# Mutations in a minibinder against bacterial ribonuclease P protein

The target was the protein component of bacterial ribonuclease P.

Target sequence: MLVLSLEADSASSTVLLALPRNCRLLKPGDFRRVFSSGKRSADVYFTVLARNNGLGRARLGLAISKKRCRRAVDRNHLKRLIRESFRESQTLLSGMDIVVLNKRFIPETRNRRYFVSLSKHWRVLIEKCGQSSPF

Starting binder sequence: MPLTFQEILARILDLQDAARRAKDPAAAKKKVFAAAERLIARLPKSPDKESYLEDFLTILDTYDDQ

Folding the sequences together gives this model.
């Protein structure tokens, strides 16, 4: 199922706010496989884990800890940012199951810093998982 | 042989899966956190150890929500 075209999708508001179910990690077993065997990229904002999934699409899971980010509004903001960044890179991430973990929340962080962090993590993990070469 | 990050995580997640089925899941989960701290302490010294600890705690804190 392709979900990449903004123009073609009848669920355009859903695409802007949420990912289709087939692009989300929903089962505990899928999360466990990424946690236990995934390649890792980390910085002060996020740790990202990823593994090859054998599918023709990318899937995203979120592990956002209340202990590291106490306010629900901030957790929901991080989730939106992560989903947006993932959607923008979704073609490049095809074939990967990905889980994003939050770090200790840093107040007053600009959205740009989160996006730069996530973009770097995507590139690192594409390389580590043996996906397409940037050459 | 020293345990790797993934081996420790797999053991901790097995313990947490068992704790979810326990008669007092909250008490059992508390014991899992204590066991996790002891297992993590056995990781080799490295510049990344504190970052791995943070990741373990985040995974443990969010695993039941999956």
């Amino acid at each position: 199922m392709l979900v990449l075209s903004l123009e073609a999708d009848s669920a355009s508001s859903t695409v802007l706010l949420a990912l289709p179910r087939n692009c989300r990690l929903l089962k505990p077993g899928d999360f466990r496989r990424v946690f236990s065997s995934g390649k890792r990229s980390a910085d002060v904002y996020f740790t990202v884990l990823a593994r090859n999934n054998g599918l023709g699409r990318a899937r995203l899971g979120l592990a956002i800890s209340k202990k590291r980010c106490r306010r629900a509004v901030d957790r929901n903001h991080l989730k939106r940012l992560i989903r947006e960044s993932f959607r923008e890179s979704q073609t490049l991430l095809s074939g990967m199951d990905i889980v994003v973990l939050n770090k200790r929340f840093i107040p007053e962080t600009r959205n740009r810093r989160y996006f730069v962090s996530l973009s770097k993590h995507w590139r690192v993990l594409i390389e580590k998982c043996g996906q397409s070469s940037p050459f | 042989m020293p345990l790797t990050f993934q081996e420790i995580l797999a053991r901790i997640l097995d313990l947490q899966d068992a704790a979810r089925r326990a008669k007092d899941p909250a008490a059992a989960k508390k014991k899992v956190f204590a066991a996790a701290e002891r297992l993590i302490a056995r990781l080799p010294k490295s510049p990344d150890k504190e970052s791995y600890l943070e990741d373990f705690l985040t995974i443990l804190d969010t695993y039941d929500d999956q």

All structures, and every rise, fall or lack of change in binding described here, were computed rather than measured.

## Around target R40 and F35

Step 1 introduced S51A/Y52A into the starting binder, and predicted affinity fell sharply. On binder helix 3, S51 had hydrogen-bonded to target R40 and K103, while Y52 had rested against R40. Alanine offers neither a hydroxyl nor a ring, and the variant could not be placed reliably. This step did not separate the two losses.

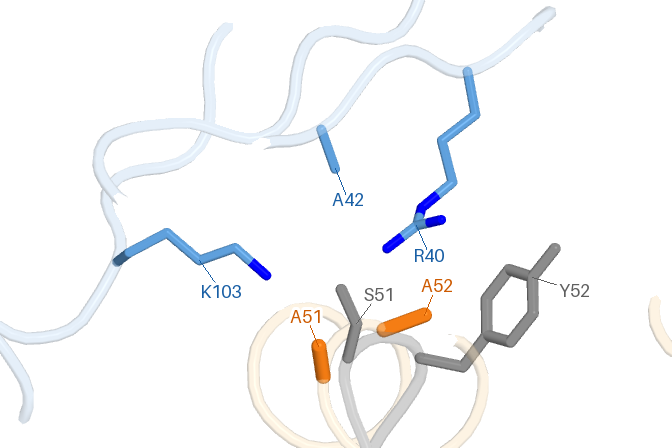
S51A/Y52A laid onto the earlier design's pose, with old side chains in gray, new ones in orange, and target R40, A42 and K103 in blue. Only one of the repeated predictions is pictured each time, with dashes for its possible hydrogen bonds; the text follows the consensus of the predictions, so the two can differ.

In step 2, D55N sent computed binding far down. Binder D55 had formed salt bridges with target R40 and K103, hydrogen-bonded to T47 and touched L101. The variant had no dependable binding mode. Asparagine is similar in size but neutral, so the negative charge probably mattered.

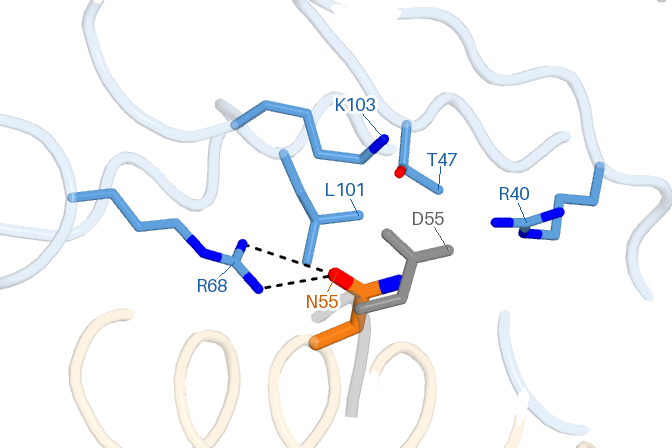
D55N with target R40, T47, L101 and K103.

Step 3 tried S51W, and predicted affinity was much lower. The serine that had hydrogen-bonded to target R40 and K103 was gone, and the binder's placement became uncertain. Tryptophan may have been too bulky for this polar spot. The start remained the working design.

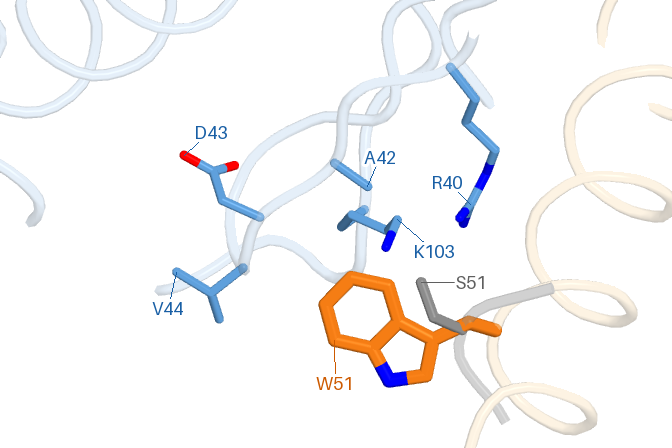
S51W with target R40, A42, D43, V44 and K103.

With F5Y/L9M in step 4, computed binding went up. On binder helix 1, F5 had only grazed target F35, whereas Y5 lay against target R40. Binder M9 kept leucine's contact with target F35 and also reached S36, although binder D55 lost its salt bridge to target K103. Either new contact could have helped, and both mutations entered the working design.

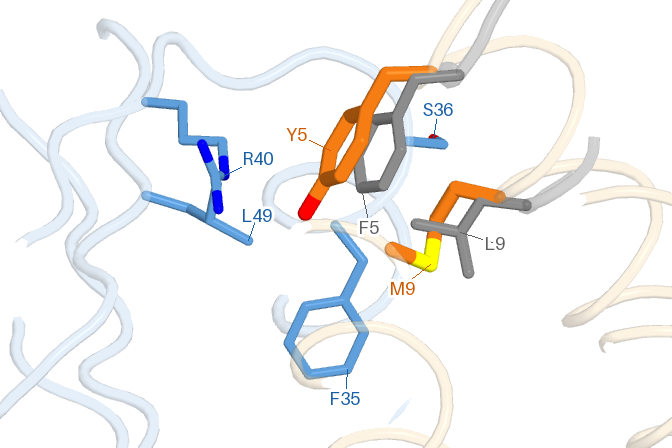
F5Y/L9M with target F35, S36, R40 and L49.

Step 5, Y5E/Y52E, lowered predicted affinity greatly. Both binder tyrosines had leaned on target R40, and no trustworthy complex emerged without them. Glutamate can pair with arginine, but here charge apparently could not replace the flat surfaces of the rings.

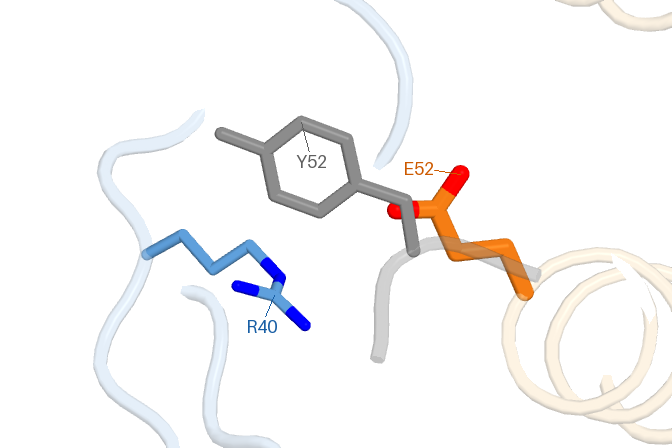
Y52E, one of the paired mutations, with target R40.

Step 6 made Y52A alone, and computed binding went down steeply. Unlike the tyrosine beside target R40, binder A52 held no lasting contact. Binder M9 also lost touch with target F35, and binder S51 lost its hydrogen bond to target K103. A new salt bridge from binder D48 to R40 did not compensate, suggesting that the ring had steadied the wider interface.

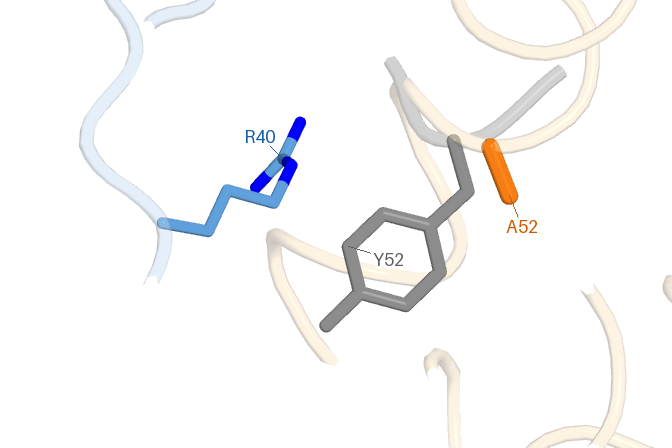
Y52A with target R40.

After A10P in step 7, predicted affinity rose. Binder A10 had only brushed target R32 and S36 in the working design. P10 made a backbone hydrogen bond to R32, while binder Q6 lost its contact with S36. Proline restricts the backbone and often disturbs helices, but here it may have oriented a carbonyl toward the arginine. The mutation was kept.

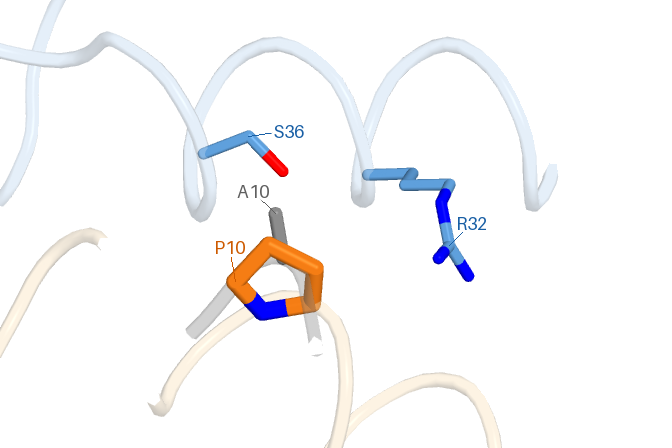
A10P with target R32 and S36.

Y5L, in step 8, left predicted affinity far lower. Binder Y5 had lain along target R40, and the leucine variant found no well-defined position on the target. A hydrophobic side chain alone seemed insufficient, perhaps because branched leucine cannot present a flat face to arginine.

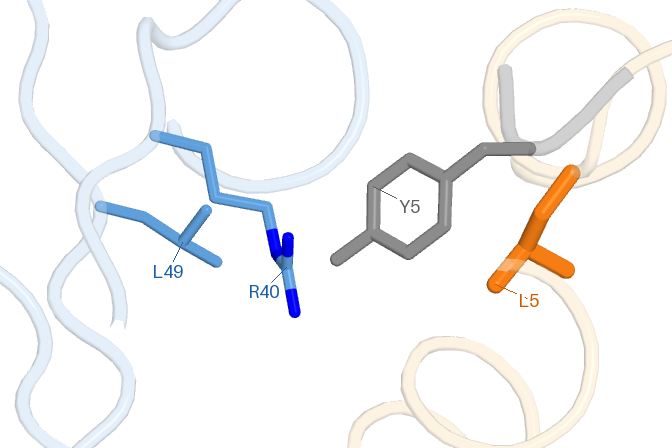
Y5L with target R40 and L49.

## The hydrophobic patch and its charged borders

Step 9 introduced T62F, and computed binding went down. Binder T62 had touched target A63, and phenylalanine reached target F31 and F35 as well. Binder L13 gained contact with target S36, and binder D61 gained salt bridges to target K67 and R68, but binder D55 parted from target L101. The added contacts did not explain the decline, though the larger ring may have shifted helix 3.

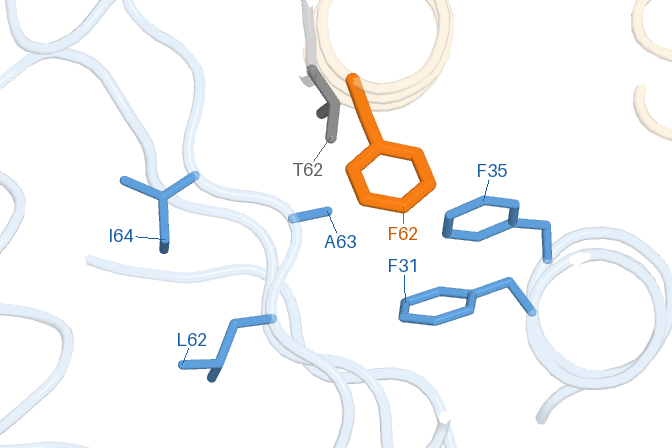
T62F with target F31, F35 and A63.

For Y52F in step 10, predicted affinity was essentially unchanged. Phenylalanine sat against target R40 as tyrosine had. Taken with Y52A, this suggested that the ring mattered and the hydroxyl was dispensable. The working design retained Y52.

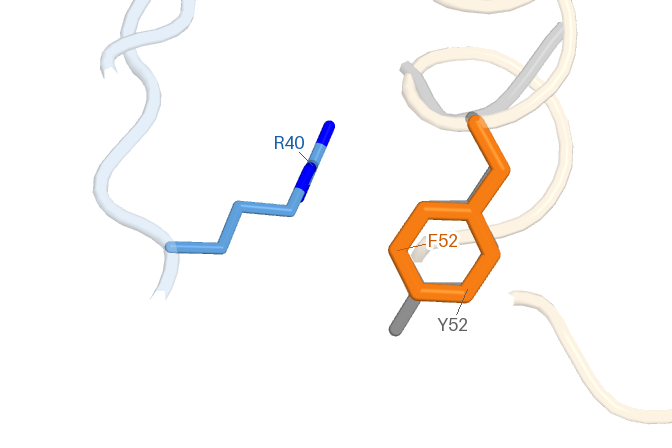
Y52F with target R40.

Step 11 tested Y5Q, which brought a large fall in predicted affinity. Glutamine made no persistent contact where tyrosine had met target R40. Binder L13 and E54 lost contacts with target F35 and R68, respectively, and binder S51 lost its backbone hydrogen bond to R40. Gains at binder M9, D61 and Y63 did not offset this, so a polar side chain also seemed a poor substitute for the ring.

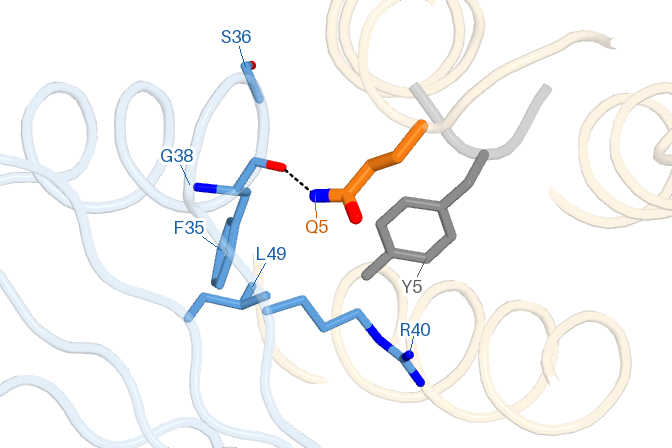
Y5Q with target F35, R40 and L49.

With Y5R/E54L in step 12, computed binding went far down. Binder Y5 had contacted target R40, while binder E54 had touched target R68 and formed a salt bridge with K103. The variant's placement was unreliable. Adding a positive charge and removing a negative one plausibly suited this basic surface badly, but neither mutation was tested alone.

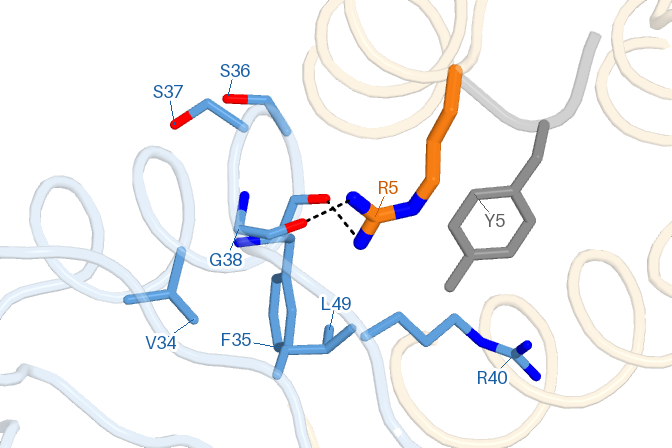
Y5R, one of the paired mutations, with target F35, R40 and L49.

Step 13 combined D55N/D61L, and predicted affinity fell heavily. Binder D55 had paired with target R40, and binder D61 had hydrogen-bonded to target S65 and the backbone of K66 and K67. No convincing complex was obtained. Because D55N alone had already been very costly, the effect of D61L remained unknown.

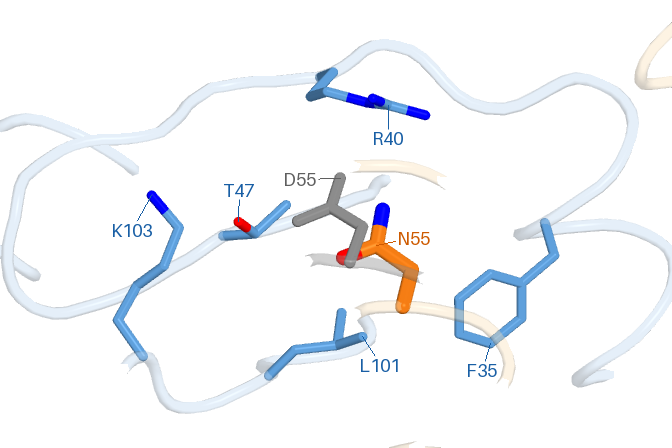
D55N, one of the paired mutations, with target R40, T47, L101 and K103.

L57D, in step 14, raised predicted affinity. Binder L57 had scarcely reached target R68, whereas aspartate formed salt bridges with both K67 and R68. Binder Y5, Q6 and P10 gained contacts with target L49, S36 and R32, respectively, while binder D17 lost its salt bridge to R32. Matching an acid to two basic neighbours was the likely benefit, and L57D joined the working design.

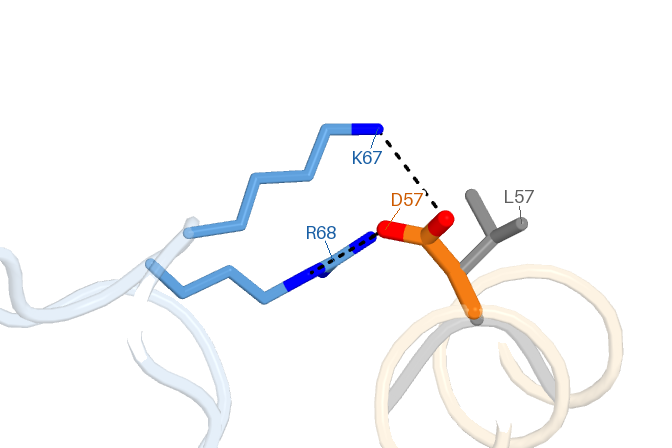
L57D with target K67 and R68.

## Along binder helix 1

Step 15 made A19G, and computed binding went up. Neither alanine nor glycine at this binder position held a stable contact with the target, so the contacts offered no explanation. The mutation was carried forward.

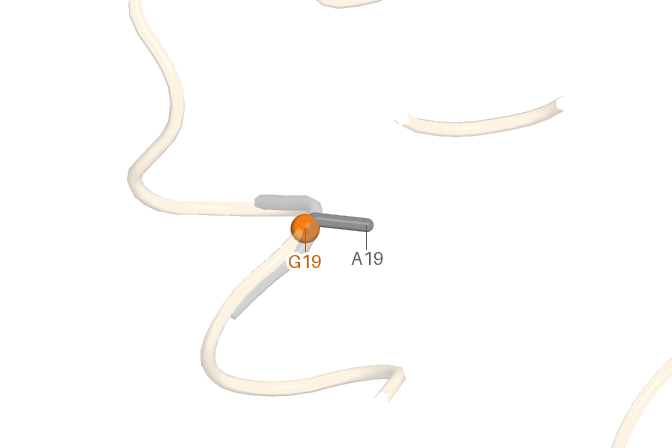
A19G, with no target residue close enough to be drawn.

With L13H in step 16, computed binding stayed about level. Binder L13 had nestled against target F31, R32 and F35. Histidine kept the latter two and traded F31 for target P28, hydrogen-bonding to its backbone, while binder T58 lost contact with target A63. Gains and losses appeared to cancel, and the working design kept leucine.

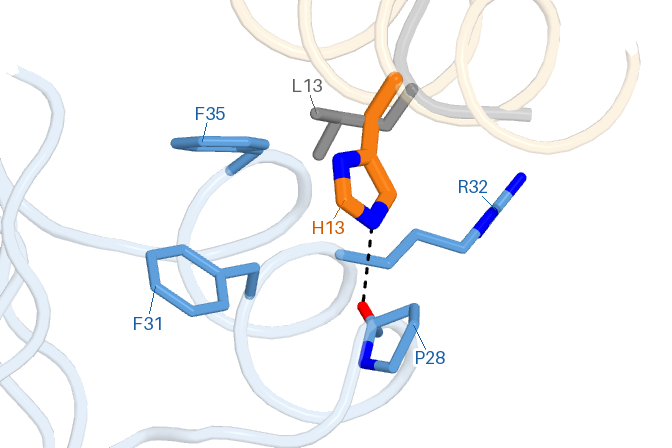
L13H with target P28, F31, R32 and F35.

Step 17 tried M9I, and predicted affinity was lower. Both side chains touched target F35, but binder L13 lost its contact with target F31, and binder D14 no longer lay closely against target R32. Isoleucine branches next to the backbone and may have fitted less easily than flexible methionine, displacing its neighbours.

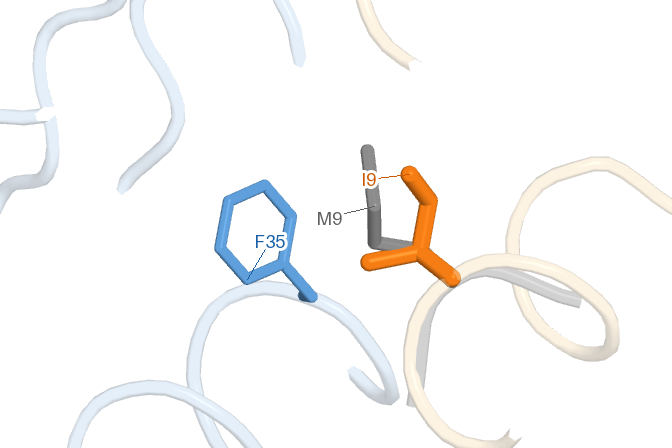
M9I with target F35.

In step 18, Q6L/S51L made predicted affinity fall. Binder L6 touched target S36 and S37 but lacked glutamine's hydrogen bond to the target G38 backbone. Binder L51 only skimmed target R40 and K103, where serine had made hydrogen bonds. Binder E54 lost contact with target R68, and binder T58 with target A63 and N102. The missing hydrogen bonds probably contributed, though each mutation's share was unresolved.

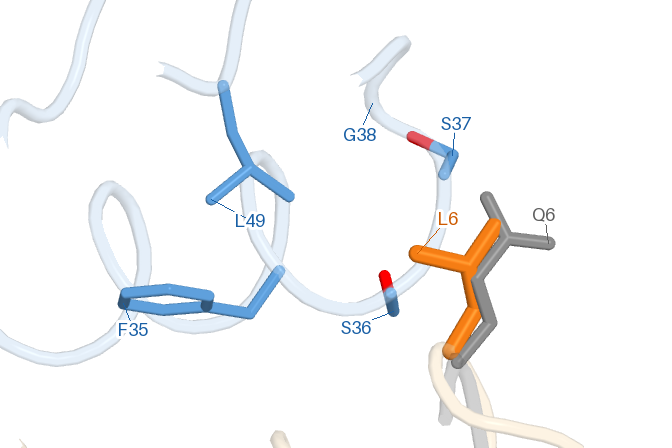
Q6L, one of the paired mutations, with target S36, S37 and G38.

## The whole interface

The best design overall was the working design from step 15, carrying F5Y/L9M/A10P/A19G/L57D. Its predicted affinity was far higher than that of the start, and its interface was modelled with confidence.

Final binder sequence: MPLTYQEIMPRILDLQDAGRRAKDPAAAKKKVFAAAERLIARLPKSPDKESYLEDFDTILDTYDDQ

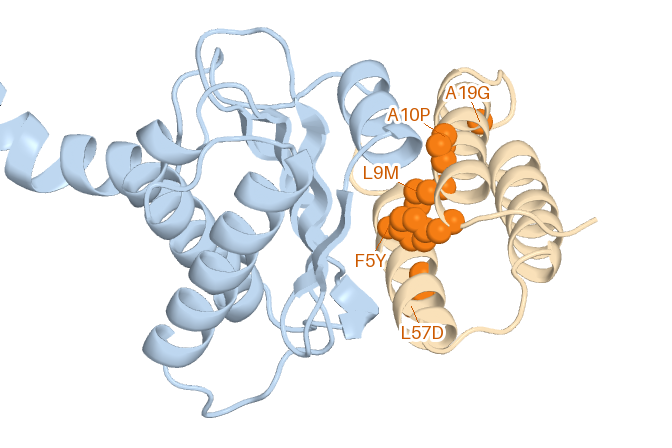
The whole final complex, with the target in pale blue, the binder in pale orange and side chains that differ from the start as orange spheres.

The predictions favored aromatic rings at binder positions 5 and 52 against target R40: tyrosine at 5, and tyrosine or phenylalanine at 52. Beside them, they favored a small hydrogen-bonding serine at 51 and a charged aspartate at 55. Aspartate was also preferred at 57, facing target K67 and R68. Binder E54, D61 and D65 made further polar contacts with target K103 and the S65 to R68 stretch, although none was tested alone.

On helix 1, the favored design covered target F35 with M9, P10 and L13, joined by I59 from helix 3, and histidine was tolerated at 13. Binder Q6 hydrogen-bonded to target G38, and binder D14 paired with target R32. Glycine at 19 was preferred for no evident structural reason.

The predictions argued against removing either ring, neutralizing binder D55, or placing bulky residues at 51, isoleucine at 9 or phenylalanine at 62. Extra contacts alone did not ensure higher predicted affinity.